The target is the C-terminal domain of a gammaproteobacterial transcription-repair-coupling factor, a protein that links stalled transcription to DNA repair.

Target sequence: MPDVHTRLIMYKRIANAPSLQALDDIQVEMIDRFGLLPEQAEALIKTTELKLKATPLKIRKINFGAQGGYILFDEQGTIEPLKIVNLIQMQPSHYKLDGQNKLQLLLELPSFSERCQALETLLAQLSR

The site is a largely helical surface bordered by strands. The binder is a 63-residue miniprotein with two helices joined by a loop.

Starting binder: MEEKEELEELIEELRELIKELAEELEQSSDEDGISIEQMILRPLIELIKELIEELEEEMEEEE

This is the structural model for those sequences.
């Protein structure tokens, strides 16, 4: 059984990963040393990946719940306004702009996995 | 005996860490949502809770 101190160190390394490459390297190391990862470790890795993808897009805060939520951009956000407009026009039943810097998601997201997937899809569309 | 006391102290340290992380999460989850930097706190808290459960099971095996 893996030592608790070792596992705590690895979890902290995931949470503090400085890049997607570093995160991938840590994940490979964990699988090589410990085998299959627990579900909660995979959740931490996914969440850290999403944080690293969201940071360059100037996303300040998120609020996701079972009935959707929103993304709050920095007031001086640099996301191309056309990308946001295109997103909304292509899927107006899924997205709505509320004010100047809040993008609402009008999706039912009952699970953590669905919330992560929705965020990842959104981040990918905004990063094109 | 001394090993059991060391496990109990480690469990208490992990519980304090969870408390600190949960307070940070609660402060960042106001009307404006949760910050990007703190979105990892929930899964991190759950991982630490799992470690505590494993330590508690080890203590039960010391009968």
């Amino acid at each position: 059984m893996p030592d608790v101190h070792t596992r705590l160190i690895m979890y902290k390394r995931i949470a503090n990963a400085p890049s997607l490459q570093a995160l991938d390297d840590i994940q490979v190391e964990m699988i090589d040393r410990f085998g299959l990862l627990p579900e909660q470790a995979e959740a931490l890795i996914k969440t850290t990946e999403l944080k690293l993808k969201a940071t360059p897009l100037k996303i300040r805060k998120i609020n996701f719940g079972a009935q959707g939520g929103y993304i709050l951009f920095d007031e001086q956000g640099t996301i191309e306004p056309l990308k946001i407009v295109n997103l909304i026009q292509m899927q107006p039943s899924h997205y709505k702009l509320d004010g100047q810097n809040k993008l609402q998601l009008l999706l039912e997201l009952p699970s953590f996995s669905e919330r992560c997937q929705a965020l990842e899809t959104l981040l990918a569309q905004l990063s094109r | 005996m001394e090993e059991k006391e060391e496990l109990e102290e480690l469990i208490e340290e992990l519980r304090e860490l969870i408390k600190e992380l949960a307070e940070e999460l609660e402060q960042s989850s106001d009307e404006d949502g949760i910050s990007i930097e703190q979105m990892i706190l929930r899964p991190l808290i759950e991982l630490i809770k799992e470690l505590i459960e494993e330590l508690e099971e080890e203590m039960e095996e010391e009968e």

At the outset, the binder's second helix lies along the target's helices, its loop meets the strands, and its first helix touches target V4 and H5. All structures and binding outcomes here are computed, not measured. Each trial makes substitutions in the binder and is compared with the parent, the best design so far.

## Trial 1: E46Q

Does E46Q favour or disfavour binding to the target?

Prediction: It does neither. Binder E46, in the second helix, only grazes target Q40. Glutamine keeps the shape, drops the charge and rests against Q40, but this closer contact brings no clear benefit. The starting design remains the parent.

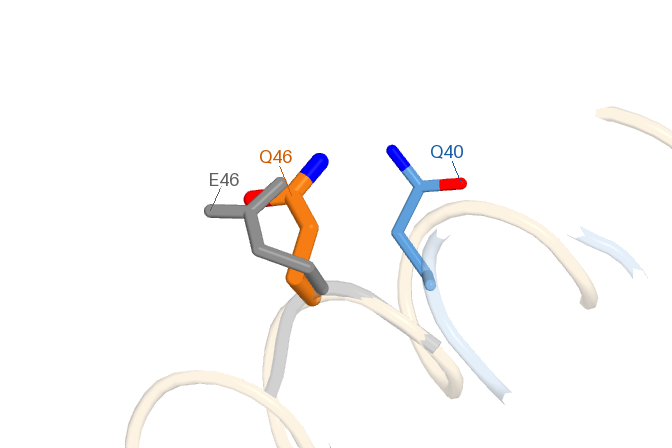
E46Q beside target Q40, with the old side chain gray, the new one orange and target residues blue. The close-ups each come from a single predicted structure, whose polar contacts are dashed; a bond that most other predictions lack is treated as absent in the text.

## Trial 2: I34E/L51F

By your best estimate, does I34E/L51F strengthen, weaken or preserve binding?

Prediction: It weakens binding, and the variant cannot be placed reliably on the target. In the parent, loop residue I34 packs against target I62 and shares a backbone hydrogen bond with it, while L51 in the second helix meets target V4, R7 and Y11. A charge at the first position or a bulky ring at the second could spoil the fit, but neither is isolated. Both are dropped.

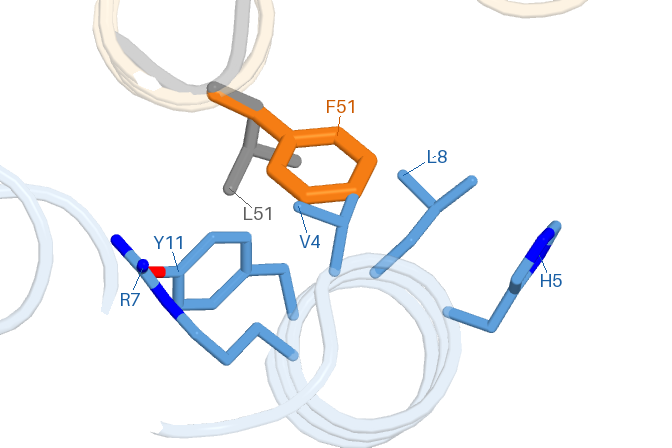
L51F, with the variant overlaid on the parent's pose, near target V4, R7, L8 and Y11.

## Trial 3: E37M/E50N

True or false: does the E37M/E50N variant bind less tightly than the parent?

Prediction: True, though its bound position is uncertain. Both glutamates lie in the binder's second helix, E37 brushing target K51 and T55, and E50 brushing target P38 and Q40. Such faint contacts do not explain the loss. Asparagine's poor helix-forming tendency is one possible cause. The parent stays.

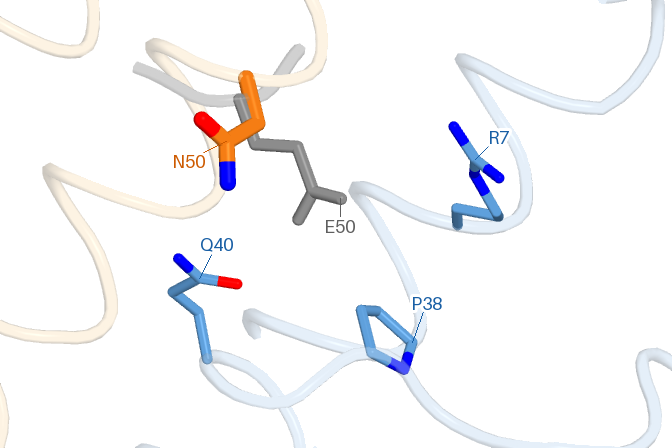
E50N near target R7, P38 and Q40.

## Trial 4: D32N/E54D

Is binding favoured or disfavoured by D32N/E54D?

Prediction: Neither. In the binder's loop, D32 lies against target L72, whereas N32 hydrogen-bonds to target Y70 through a backbone contact. In the second helix, the shorter D54 keeps the salt bridge that E54 makes with target R7. These conservative substitutions are tolerated but not kept.

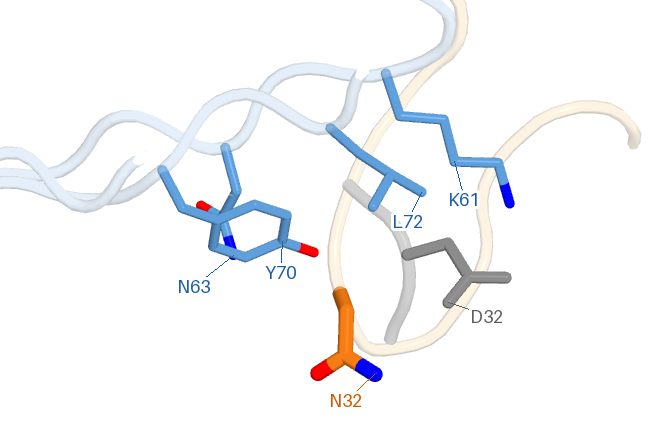
D32N among target K61, N63, Y70 and L72.

## Trial 5: E37D

Would you expect E37D to strengthen, weaken or preserve binding?

Prediction: It preserves binding. Binder E37 only skims target K51 and T55, and the shorter aspartate skims K51 alone. With the charge retained and little contact to lose, length seems unimportant here. The parent is unchanged.

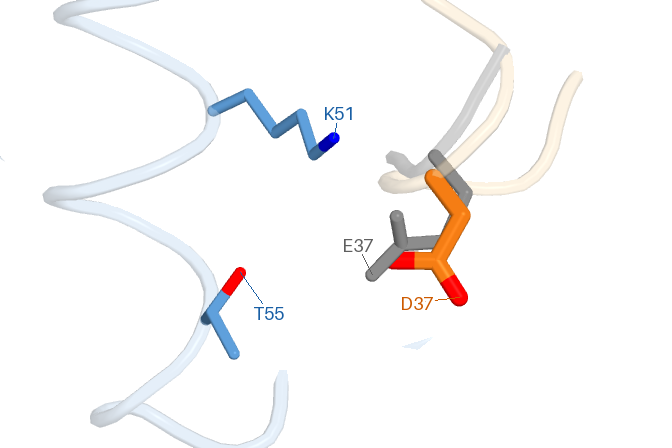
E37D near target K51 and T55.

## Trial 6: I36L/P43L

True or false: does I36L/P43L make binding less tight?

Prediction: False; the variant binds more tightly and becomes the parent. Early in the binder's second helix, I36 packs against target K51, A54 and I59. L36 settles instead among T47, L50, K51, I62 and L119, a largely nonpolar pocket. Further along, L43 keeps the proline's contacts with target A43 and L44 but leaves T47.

Leucine may fit the pocket better, and replacing a proline restores a backbone NH that could steady the helix; their contributions cannot be separated. The surroundings shift too. Binder L7 and L14 reach target M1 and L8, and the loop trades hydrogen bonds with target Y70 and I62 for bonds with N63.

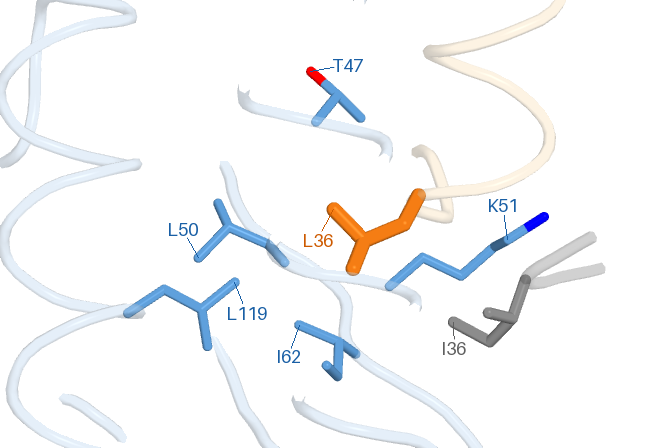
I36L, with the old binder overlaid on the new pose, among target T47, L50, K51, I62 and L119.

## Trial 7: I34N/E58M

Does I34N/E58M favour binding or disfavour it?

Prediction: It does neither. Binder I34 makes a backbone hydrogen bond to target N63, while N34 pairs its backbone with target F64 and packs there. Near the end of the second helix, M58 gives up E58's hydrogen bond to the backbone of target M1 and makes only glancing contact. Position 34 apparently need not be hydrophobic. Neither substitution is kept.

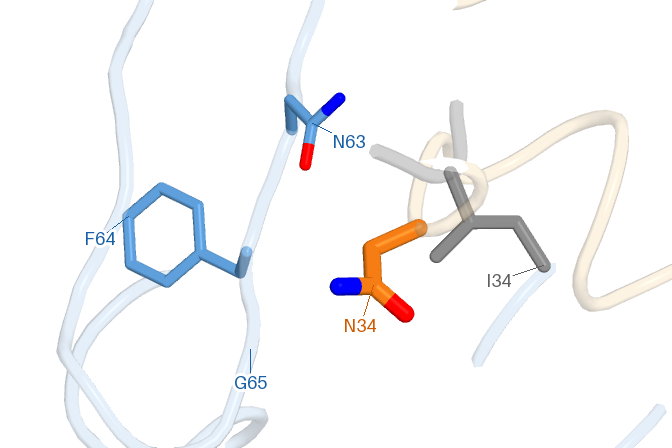
I34N beside target N63, F64 and G65.

## Trial 8: I34V/I40K/E58D

What is your estimate for I34V/I40K/E58D: stronger, weaker or preserved binding?

Prediction: Preserved, by this estimate. Binder I40, in the second helix, packs against target A15, L44, T47, T48 and K51. Lysine retains A15 and L44 and hydrogen-bonds to the A15 backbone, but brings a positive charge near K51. Binder V34 pairs with the backbone of target F64, and D58 has no lasting contact. Gains and losses may cancel, and the parent stays.

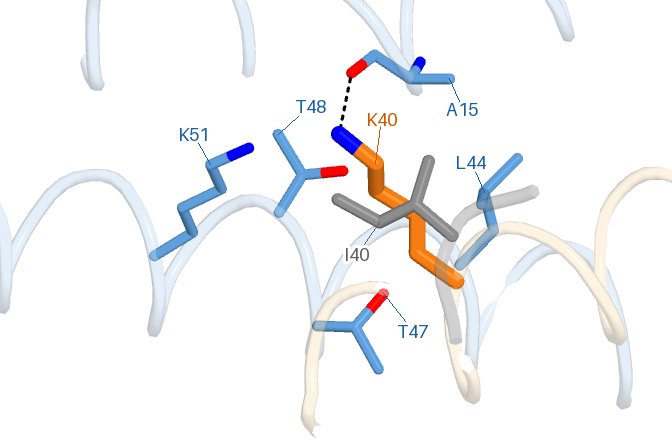
I40K among target A15, L44, T47, T48 and K51.

## Trial 9: I40R

True or false: is the I40R variant a weaker binder than the parent?

Prediction: False; it binds more tightly and is the new parent. Binder R40 keeps isoleucine's packing against target L44, T47 and K51, while hydrogen-bonding to both T48 and the A15 backbone. Arginine's long stem and branched polar tip seem to suit this mixed surface well enough to outweigh the like charge of K51. Nearby, binder M39 moves from target T47 to F64.

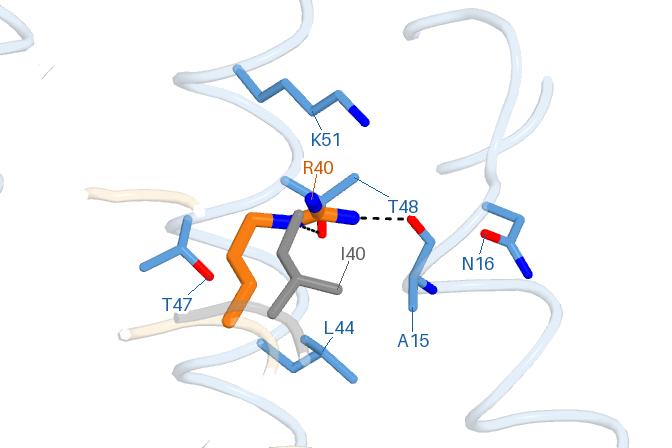
I40R among target A15, N16, L44, T47, T48 and K51.

## Trial 10: R40K/I48V/E54L

Does R40K/I48V/E54L help or hinder binding?

Prediction: It hinders binding, so the parent stays. Binder K40 still bonds to the backbone of target A15, but loses the T48 bond and the packing on T47 and K51 while remaining near K51's charge. The smaller V48 hardly reaches target L8, and L54 forfeits the salt bridge to target R7. Any of these second-helix changes could contribute, though the first suggests that charge alone does not reproduce arginine's role.

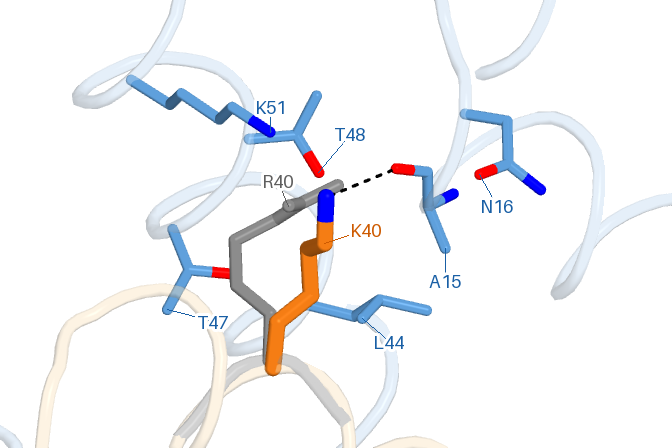
R40K among target A15, L44, T47, T48 and K51.

## Trial 11: D32S/L51N

Should D32S/L51N strengthen, weaken or preserve binding?

Prediction: It weakens binding greatly and is discarded. Binder L51 nestles among target V4, R7, L8 and Y11. Asparagine packs only against V4, and its hydrogen bond to that residue's backbone is probably poor compensation for uncovering a greasy patch. In the loop, S32 loses D32's bond with target N63, so L51N may not be solely responsible.

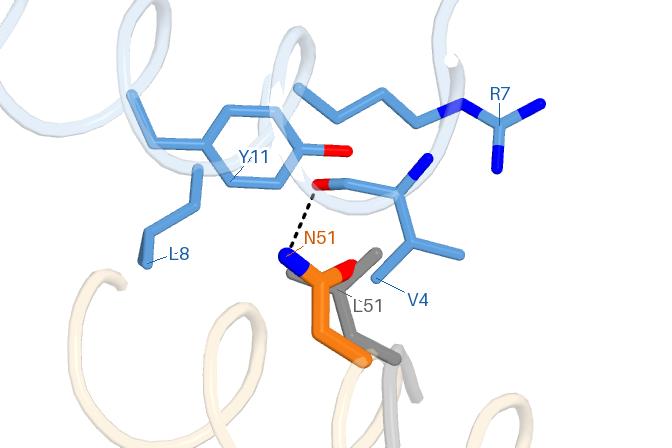
L51N among target V4, R7, L8 and Y11.

## Trial 12: L10H/E37Y/R40M

True or false: does L10H/E37Y/R40M loosen binding?

Prediction: True, and by a wide margin. In the binder's first helix, the more polar H10 loses leucine's contact with target V4. Y37 gives up the salt bridge that E37 now makes with target K51. M40 packs against target A15 and T47 but cannot supply arginine's hydrogen bonds. With all three positions disturbed, no single cause stands out. The parent is retained.

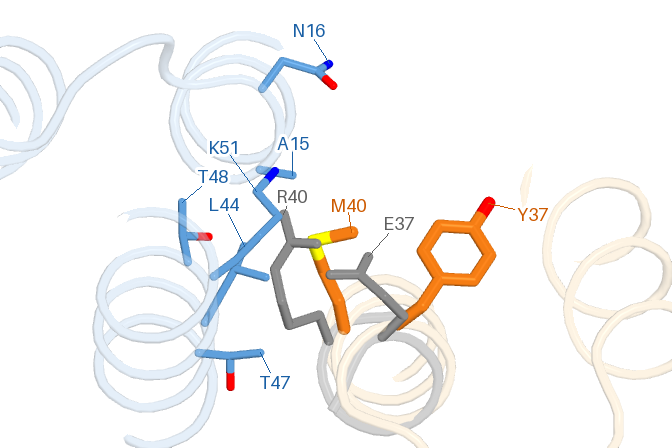
R40M and E37Y near target A15, L44, T47, T48 and K51.

## Trial 13: L7I/L10F/M59L

Does L7I/L10F/M59L favour or disfavour binding?

Prediction: It favours binding, and all three substitutions carry forward. Binder L10 packs only against target V4, whereas the broad ring of F10 also covers H5 and L8. I7 touches target M1 just as leucine does, and position 59, at the far end of the second helix, has no stable contact either way. The contacts point to F10, though it is not tested alone.

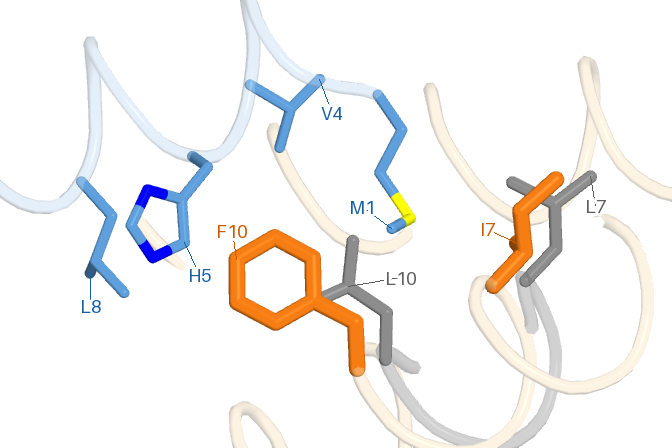
L10F and L7I against target M1, V4, H5 and L8.

## Trial 14: L36M/E54D/L55R

What would you estimate for L36M/E54D/L55R: is binding strengthened, weakened or preserved?

Prediction: Weakened, so the parent stands. Binder M36 keeps the backbone bond that L36 now shares with target I62, but loses T47 and L119, suggesting that unbranched methionine fills the pocket less well. R55 keeps leucine's contact with target V4 but loses M1. D54 retains the salt bridge to target R7 and is tolerated in trial 4, so suspicion falls on the other two substitutions.

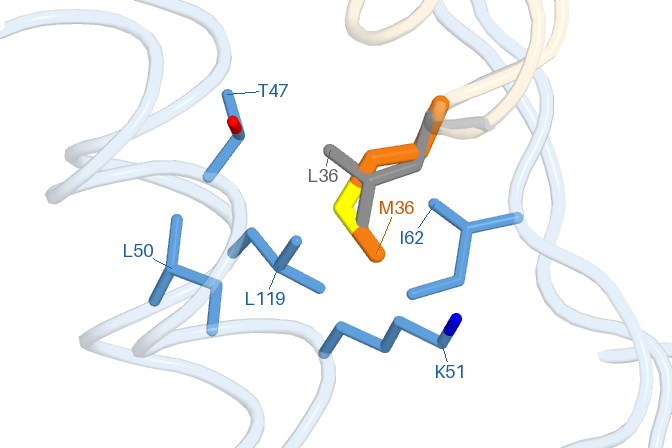
L36M among target T47, L50, K51, I62 and L119.

## Trial 15: F10L/I34F/R40I

True or false: does the F10L/I34F/R40I variant hold the target less tightly than the parent?

Prediction: True, far less tightly, and it is set aside. Binder L10 only grazes target V4 and H5. I40 packs against target A15, L44, T47 and K51 without arginine's hydrogen bonds. Bulky F34 loses the loop's backbone pairing with target F64, and binder L36 loses its pairing with I62. The two reversions fit trials 9 and 13, but the disturbed loop may share the blame.

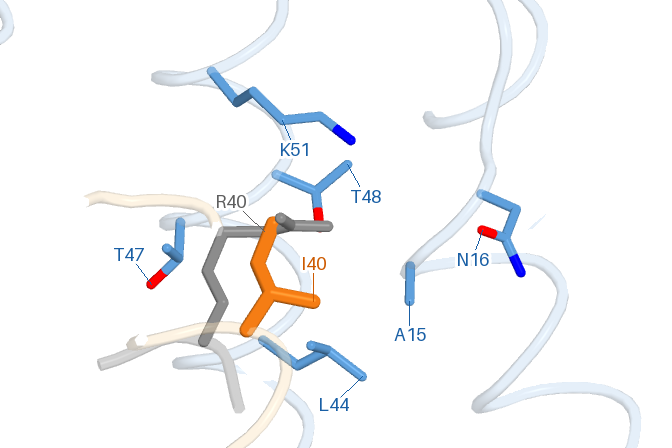
R40I among target A15, L44, T47, T48 and K51.

## Trial 16: L17M

Is L17M favourable or unfavourable for binding?

Prediction: Neither. Binder L17, in the first helix, lies just within reach of target L8 and K12. The longer methionine packs against L8, but may add little because binder F10, L14, I48 and L51 already surround it. The parent keeps its leucine.

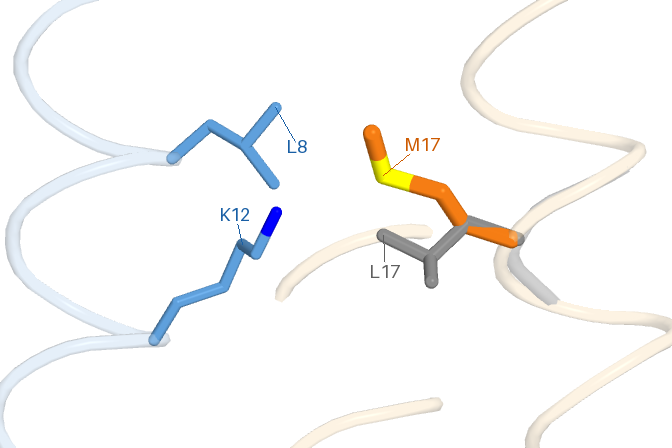
L17M near target L8 and K12.

## Trial 17: G33L

In your estimation, does G33L strengthen, weaken or preserve binding?

Prediction: It weakens binding and is not kept. G33 sits in the binder's loop, lightly touching target N63, F64 and G65. Leucine adds packing against N63, F64 and Y70, but the neighbours pay: binder D30 loses its salt bridge to target K61, D32 its bond with N63, and L36 its contact with L119. Glycine probably permits a backbone shape or close approach that leucine cannot.

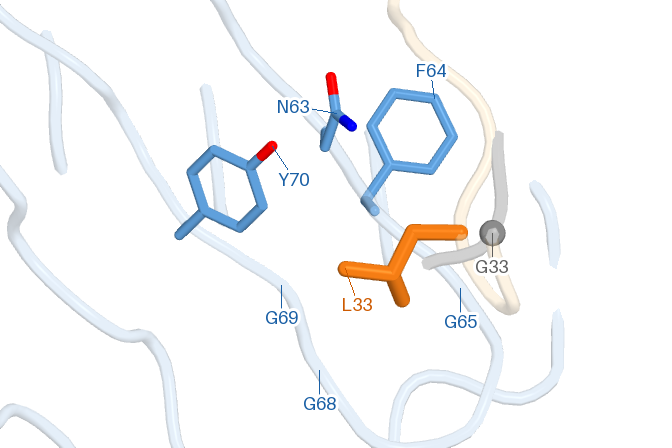
G33L beside target N63, F64, G65 and Y70.

## Trial 18: E37D/E54L

True or false: does E37D/E54L reduce binding?

Prediction: False; binding is roughly equal, and the parent stays. Binder D37 maintains the salt bridge to target K51. L54 loses the bridge to target R7, but also removes a like charge near target D3 and packs against V4. That bridge therefore looks replaceable, which hints that R40K or I48V matters more in trial 10.

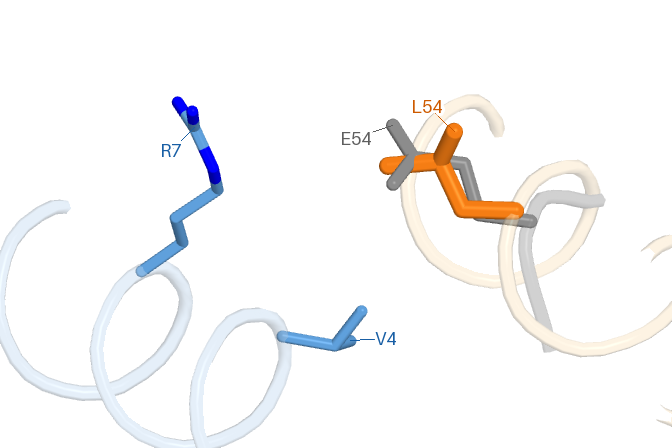
E54L near target V4 and R7.

## Trial 19: L44M

Does L44M work for or against binding?

Prediction: It does neither. Binder L44, midway along the second helix, packs against target Y11. Methionine also reaches target K12, A15 and L44, but binder L36 loses target L119 and binder E50 loses its hydrogen bond to target Q40. These changes may offset each other, and the substitution is not adopted.

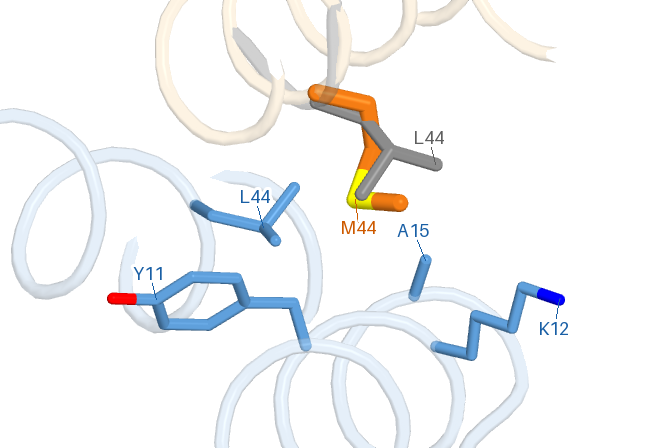
L44M among target Y11, K12, A15 and L44.

## What the target wants

The best design comes from trial 13 and carries L7I/L10F/I36L/I40R/P43L/M59L. It is predicted to bind far better than the start, with a confidently modelled interface.

Final binder: MEEKEEIEEFIEELRELIKELAEELEQSSDEDGISLEQMRLRLLIELIKELIEELEEELEEEE

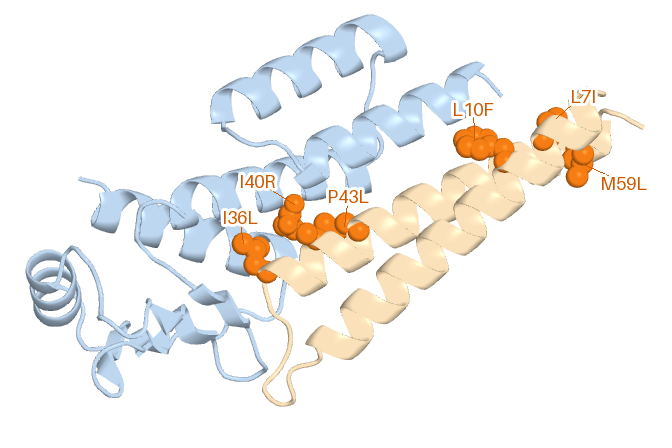
The whole final complex, with the target pale blue, the binder pale orange and the side chains that differ from the start as orange spheres.

The predictions favour a hydrophobic face on the binder's second helix. L36 fills the pocket around target L50, I62 and L119, and M39 meets target F64 and F112. Binder L43, L44 and L47 cover the stretch around target Y11, Q40 and L44. Binder I48, L51 and L55, joined by F10 from the first helix, enclose the patch around target V4 and L8. The support for particular side chains here comes from combined substitutions.

The clearest single preference is arginine at binder position 40, where it both packs and hydrogen-bonds to target T48 and the A15 backbone. The predictions also favour a loop that keeps G33 and its backbone bonds to the target's strand, and an acidic residue at binder position 37 facing target K51. Binder positions 17, 46, 54 and 58 appear more forgiving.

They argue against bulky residues at binder position 33 and perhaps 34, polar residues at 10 and 51, and giving up R40. Extra contacts bring no predicted gain in these trials when they cost the neighbouring residues theirs.